# Nanobody design against a Hyphomicrobiales phosphohydrolase

Target, a phosphohydrolase from Hyphomicrobiales (possibly one domain of it): MTAQTAPIRRIVGPTILLGSGTYFDFENPEAAKLEIEDVAYSLAFQSRFTGQCVSRKTGRRVYYPIAQHCVLMAHQADPEHKLAALMHEVGEATCGDLNSPLKAICPDYKRVEKHCEAAGLRRFGITMTDPAYIKHLDMRMLATERRDLMPWNGEEWAGTAEPFEAEITPWENPHMAAEIFLSMYHALTERSR

Starting nanobody, numbered sequentially rather than by an antibody scheme: QVQLVESGGGLVQAGGSLRLSCAASGNILLFSIWGWYRQTPGSQRELVATILMHKDGRAGNTNYVDSVKGRFTISGDNAKNTVYLQMSSLKPEDTAVYYCNLREIPLFGPNGGNYWGQGTQVTVSS

Predicted complex (target, then binder):
Amino acid sequence: MTAQTAPIRRIVGPTILLGSGTYFDFENPEAAKLEIEDVAYSLAFQSRFTGQCVSRKTGRRVYYPIAQHCVLMAHQADPEHKLAALMHEVGEATCGDLNSPLKAICPDYKRVEKHCEAAGLRRFGITMTDPAYIKHLDMRMLATERRDLMPWNGEEWAGTAEPFEAEITPWENPHMAAEIFLSMYHALTERSR
Amino acid sequence: QVQLVESGGGLVQAGGSLRLSCAASGNILLFSIWGWYRQTPGSQRELVATILMHKDGRAGNTNYVDSVKGRFTISGDNAKNTVYLQMSSLKPEDTAVYYCNLREIPLFGPNGGNYWGQGTQVTVSS
């Protein structure tokens, strides 16, 4: 028998391959050499709300990337919190965006996601000095997104706060969303030098 | 209201170099995508290169059409509200009117603008 294929590295355990070529192990997230491009592109290529967004202006189904949510969060945050706001969804870059009701009935997923998030924040040197601040900002952003991007009729949702006044127009372009996310990340990390 | 002014075009022999500039007047949004496009008579306008500009940071990702990769370089200077296209190893097929485009990317609020310059002629003689 002649071997016509390149040697294949044996991969064991709950591991996925990232766009950078790095393997990510959900049981050992601290060991991963996660690159900022892996985070940016993953968050840009995943939609919020399980892909269920509808433009209030047009009534059409729209693509709203997680990366855009993160950029908007960083934009609204006070200067000392902008990087934490930008990166607060780092766990979703590997675990995916499981909606909150489903996550609540999947405790094993919740535990793994929390571990991956902590590892991701540490990988990029991010200290969440005021988690309540980020949580409140996220609650305001959720209310804003619900108003502009969901077929909401005024029903109360848990975990929301007063929406921002300005309107969200979804970018609907995952490559652009990744590029903007990266540009903001570099501006925030290079400025702090 | 933003206005774009291109400069740096002209006549050059094959193998030569030119540097195009595109200066913006007015206030632009925090994020914008700037592009160079080119057009020959009877053809549609073709993308040449793009760059993401961050007003408070370093310029972001660049993209090029395959026919210019390795020969053309797009760059930006936030302090001057200017984007450049450095063209090297020019070929007769690079002959075209080159246009600057600026597309503002709004974070919140009203839609950003989409602006075009008047064009600058680049002619590469064989």

All structures and outcomes here are computed predictions, with no experimental confirmation.

1. The first design makes the mutation D56E in CDR2 and ranks better than the starting nanobody. Asp56 has a backbone hydrogen bond with target Arg191, whereas Glu56 lacks that bond and only grazes target Ala187. The side chain keeps its negative charge and gains some reach, but the contacts do not explain the improvement. This design becomes the template, the best design so far, on which further mutations are made.

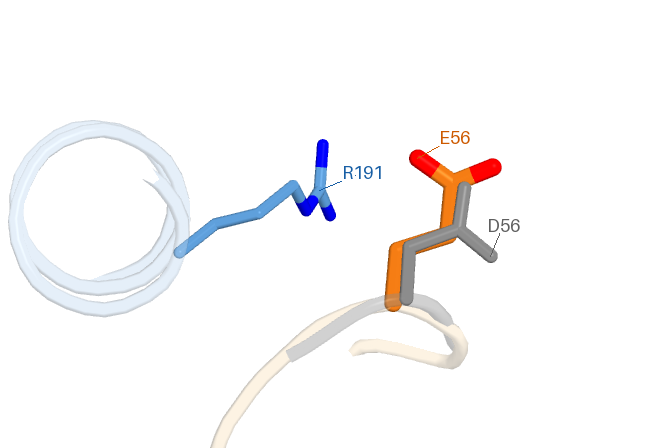
D56E with target Arg191, showing the old side chain in gray, the new one in orange and the target in blue. Each close-up shows one of several predicted models, with close polar atoms joined by dashes; the text counts only contacts that most of the models share.

2. R58K, also in CDR2, leaves predicted affinity about the same. Arg58 forms a salt bridge with target Glu190, while Lys58, though still positive, just brushes target Ser183. Losing the bridge has no clear cost, which suggests that it contributes little in this setting. The template keeps Arg58.

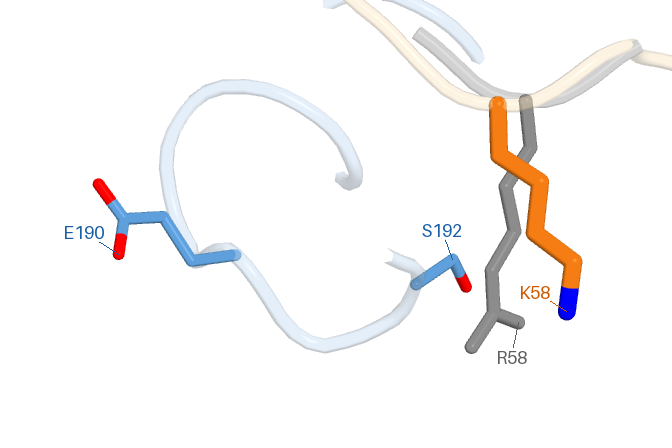
R58K with target Glu190 and Ser192.

3. With L107Y and N111T together in CDR3, the modelled interaction gets much weaker. In the template, Leu107 rests against target Leu72, His75 and Trp171, and Asn111 makes only glancing contact with target Thr169. The mutant cannot be placed reliably on the target, so its contacts are unknown. A bulky, hydroxyl-bearing tyrosine may fit poorly in the leucine's place, but this design does not separate the two mutations. Neither is kept.

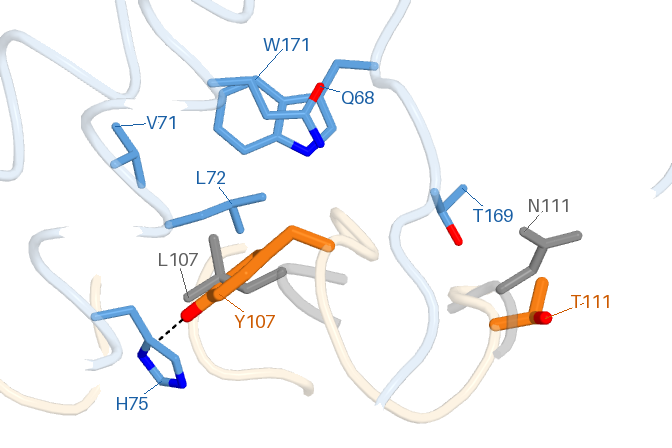
L107Y and N111T with target Leu72, His75, Thr169 and Trp171.

4. Combining L29F in CDR1 with N111D in CDR3 is predicted to improve binding. Binder position 29 has no lasting contact with the target as either leucine or phenylalanine. Asp111 turns the asparagine's faint contact with target Thr169 into a hydrogen bond, a role that suits a carboxylate. Elsewhere, binder Phe108 loses its packing against target His75, and binder Gly109 loses a backbone hydrogen bond to Thr169. The new bond is a plausible source of the gain, although an indirect effect of Phe29 cannot be excluded. Both mutations enter the template.

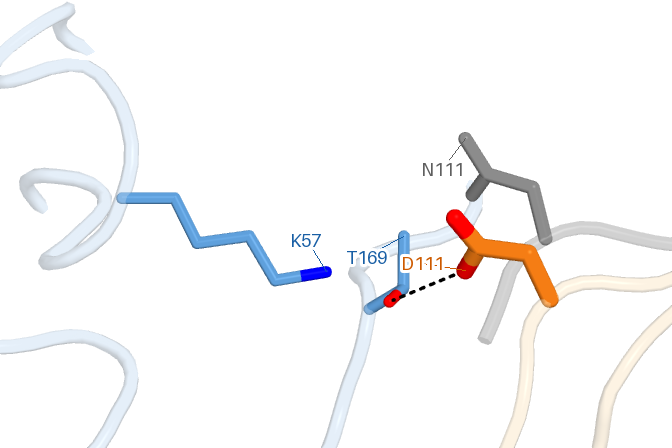
N111D with target Lys57 and Thr169.

5. The CDR3 pair P106N and F108I gives a far poorer predicted binder. Asn106 retains the backbone hydrogen bond that Pro106 makes with target Trp171. At binder position 108, phenylalanine spans target Leu72, Gln76, Met141, Phe164, Ala166 and Ile168, but isoleucine reaches only Ala166 and Ile168. The shorter, branched side chain probably underfills this largely hydrophobic pocket, and removing the proline may also loosen the loop. The template is unchanged.

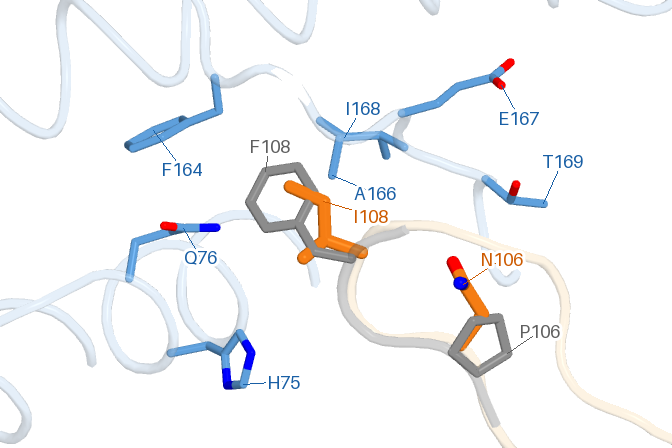
P106N and F108I with target Gln76, Phe164, Ala166, Ile168 and Thr169.

6. Predicted affinity falls sharply when F31I in CDR1 is paired with L107R in CDR3. The template's Phe31 lies against target Ile180 and Met184, and its Leu107 against target Leu72, His75 and Trp171. No dependable bound arrangement emerges for the mutant. One mutation shrinks a hydrophobic side chain and the other introduces a charge at a mostly nonpolar site, so either could be responsible. Both are dropped.

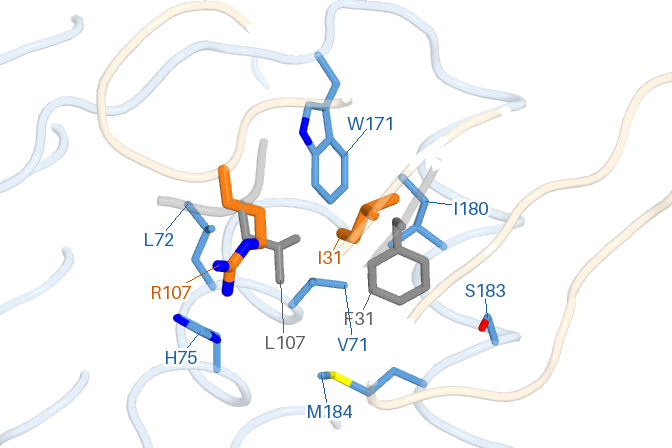
F31I and L107R with target Leu72, His75, Trp171, Ile180 and Met184.

7. P106W on its own ranks far worse than the template. Trp106 preserves the backbone hydrogen bond with target Trp171 and adds packing against target Thr169, while binder Asp111 loses its hydrogen bond to that threonine. The large indole may crowd this part of the interface, or CDR3 may need the rigidity of proline to hold its shape. An added contact does not guarantee a better prediction, and Pro106 stays.

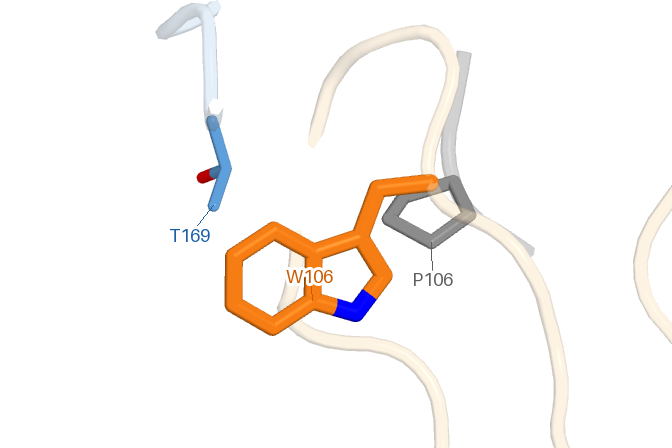
P106W with target Thr169.

8. L107R, now without a second mutation, is predicted to impair binding severely. Where leucine nestles among target Leu72, His75 and Trp171, arginine leaves the nanobody's placement uncertain. The likely reason is the cost of burying a long, charged side chain among those residues. This mutation alone could account for the result of design 6, so the effect of F31I remains unknown. The template retains Leu107.

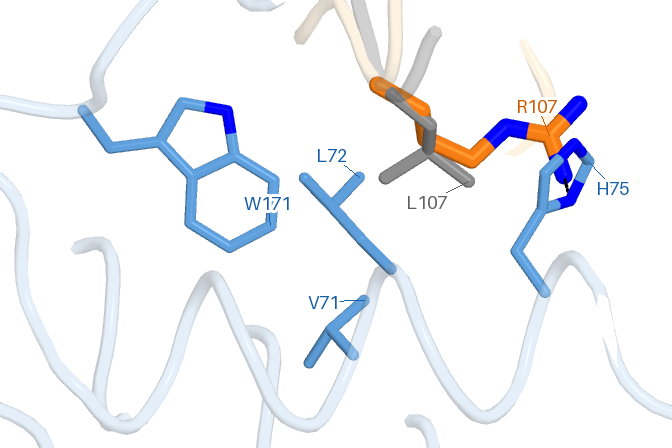
L107R with target Val71, Leu72, His75 and Trp171.

9. H54G in CDR2 makes the modelled interaction weaker. In the template, His54 hydrogen-bonds to target Ser183, whereas Gly54 has no persistent target contact. Other contacts rearrange: binder Glu56 gains packing and a hydrogen bond with target His75, binder Arg58 gains a backbone-to-backbone bond with Ser183, and binder Asp111 loses its bond to target Thr169. The gains apparently do not offset the missing side chain and the flexibility that glycine brings. The mutation is not kept.

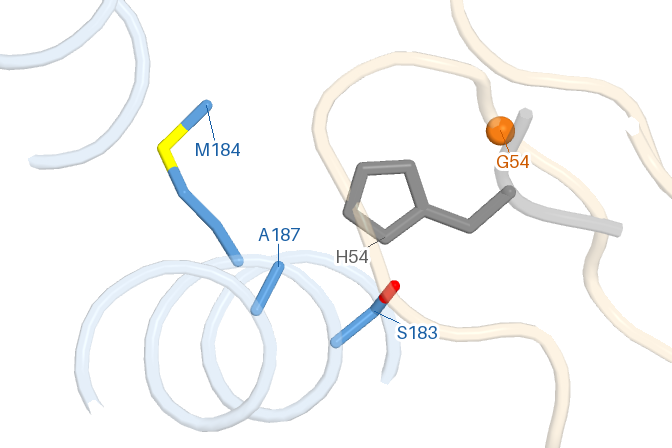
H54G with target Ser183, Met184 and Ala187.

10. H54N, at the same position, yields a better predicted binder. Asn54 hydrogen-bonds to target Ser183 as the histidine does, and its compact amide may sit more comfortably against the target helix. The bond between binder Asp111 and target Thr169 disappears here too, so that loss alone is unlikely to explain designs 7 and 9. Asn54 joins the template.

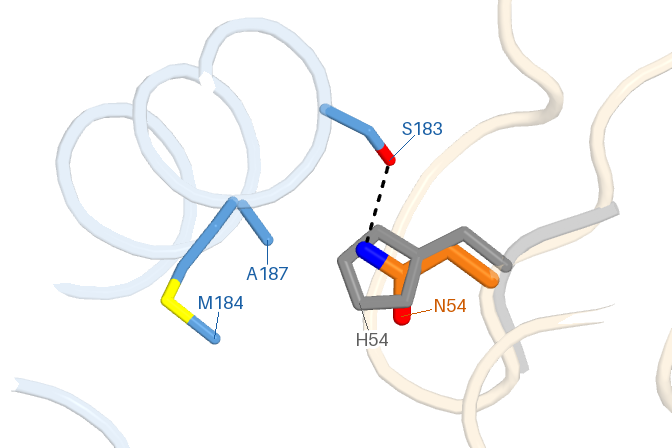
H54N with target Ser183, Met184 and Ala187.

11. The design carrying L107Y and F108Y in CDR3 ranks far worse. In the template, these neighbours both touch target Leu72, with Leu107 also meeting target His75 and Trp171, and Phe108 meeting target Gln76, Met141, Ala166 and Ile168. The double tyrosine has no trustworthy position on the target, perhaps because these sites accommodate extra bulk and hydroxyl groups poorly. L107Y is shared with design 3, which makes it a suspect, though neither design isolates it. The template stands.

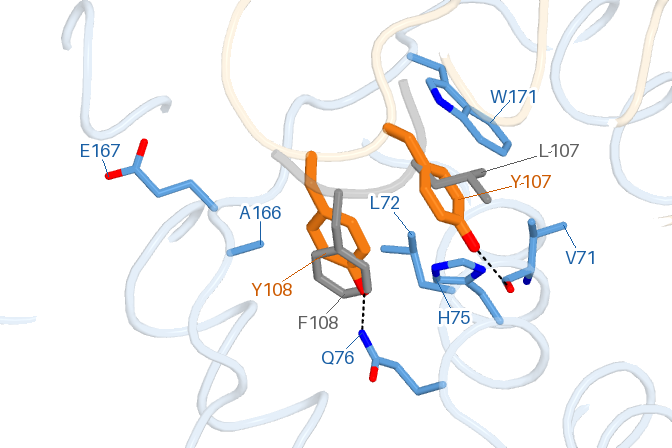
L107Y and F108Y with target Leu72, His75, Gln76, Ala166 and Trp171.

12. With G57Y in CDR2 and F108M in CDR3, predicted affinity rises. Gly57 only skims target Ala187, but Tyr57 lies along target His186, Ala187 and Glu190 and hydrogen-bonds to the glutamate. Met108 keeps the phenylalanine's contacts and also reaches target Phe164, and binder Asp111 regains its bond to target Thr169. Tyrosine covers helix surface that glycine cannot, and flexible methionine probably adapts to the pocket better than the isoleucine of design 5. The credit cannot be divided between the mutations, and both are carried forward.

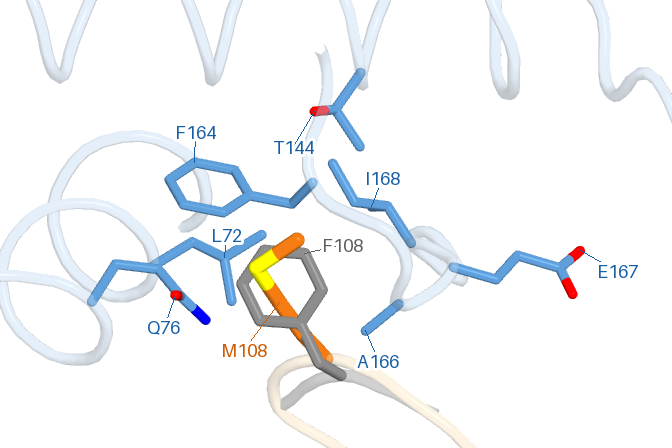
F108M with target Leu72, Gln76, Phe164, Ala166 and Ile168.

13. L52N and E56G, both in CDR2, are predicted to impair binding greatly. Leu52 sits against target Glu179 and Ile180, and Asn52 trades this packing for a hydrogen bond to Glu179. Binder position 56 stays in marginal contact with target Ala187, but its neighbour Tyr57 loses both its packing and its hydrogen bond with target Glu190. A polar bond may be a poor substitute for hydrophobic cover, and Gly56 may leave the loop too mobile to position the tyrosine. Neither mutation is retained.

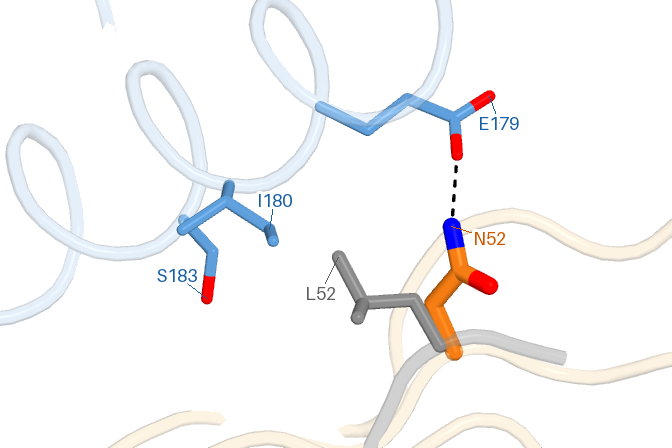
L52N with target Glu179, Ile180 and Ser183.

14. F31K in CDR1 makes the modelled interaction far weaker. Phe31 packs against target Ile180 and Met184, which Lys31 hardly reaches, and the nanobody shifts on the target. Binder Leu52 exchanges target Glu179 for Ser183, binder Tyr57 exchanges target His186 for Leu188, and binder Asn54 loses its bond to Ser183. Binder Pro106 gains packing against target Trp171. These scattered changes suggest that the aromatic ring anchors the nanobody on a hydrophobic patch that does not suit a charged lysine. Phe31 stays.

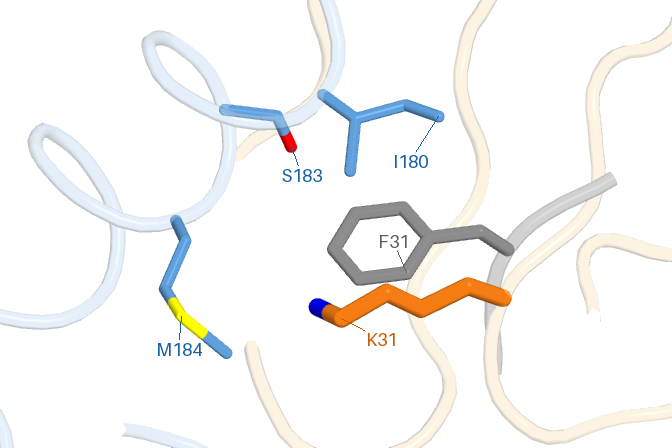
F31K with target Ile180, Ser183 and Met184.

15. L52F with N54F in CDR2 produces a much poorer predicted binder. Phe52 keeps the leucine's contacts with target Glu179 and Ile180 and extends to target Ser183. Phe54 replaces the hydrogen bond to Ser183 with packing against that serine and target Ala187, while binder Leu107 loses contact with target Trp171. The rings may be too bulky against this helix and so disturb the seating of CDR3, though their separate effects are unknown. Both are discarded.

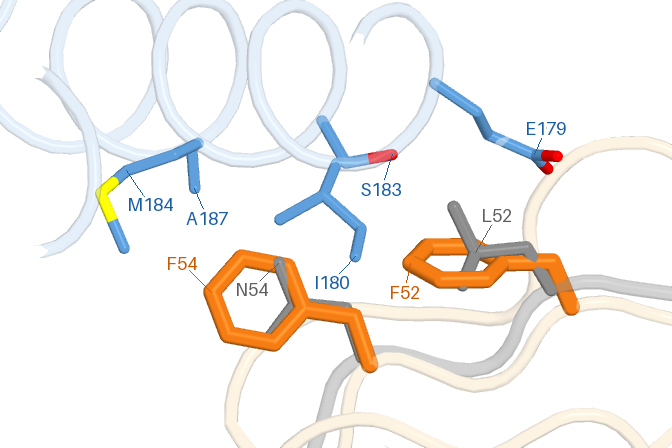
L52F and N54F with target Glu179, Ile180, Ser183, Met184 and Ala187.

The best overall is design 12, which carries L29F, H54N, D56E, G57Y, F108M and N111D. It ranks far better than the starting nanobody, and its interface is predicted with confidence.

Final sequence: QVQLVESGGGLVQAGGSLRLSCAASGNIFLFSIWGWYRQTPGSQRELVATILMNKEYRAGNTNYVDSVKGRFTISGDNAKNTVYLQMSSLKPEDTAVYYCNLREIPLMGPDGGNYWGQGTQVTVSS

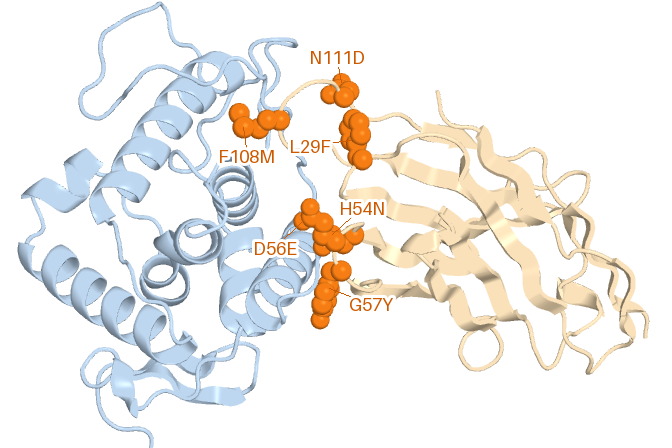
The final complex, with the target in pale blue, the binder in pale orange and side chains that differ from the start as orange spheres.

The predictions favor a binder with hydrophobic side chains on two parts of this target. In CDR3, Leu107 meets target Leu72, His75 and Trp171, and methionine or phenylalanine at 108 fills the pocket lined by target Met141, Ala166 and Ile168. Binder Pro106 and Gly109 flank them with backbone hydrogen bonds to target Trp171 and Glu167. On the target helix bearing Met176, Ile180 and Met184, the packing comes from binder Phe31, Ile33, Leu52 and Ile105.

Around these patches, the predictions favor side chains that can hydrogen-bond: a compact Asn54 for target Ser183, Tyr57 for target Glu190, and Asp111 for target Thr169, with an added salt bridge to target Lys57 in the final design. The evidence for Tyr57 and Asp111 comes only from paired mutations. Glutamate is preferred to aspartate at binder position 56, and arginine and lysine do about equally well at 58.

Single mutations in the binder argue against a positive charge at 31 or 107, tryptophan at 106 and glycine at 54. With less certainty, paired mutations argue against tyrosine at 107, a shorter branched side chain at 108, asparagine at 52 with glycine at 56, and phenylalanines at both 52 and 54.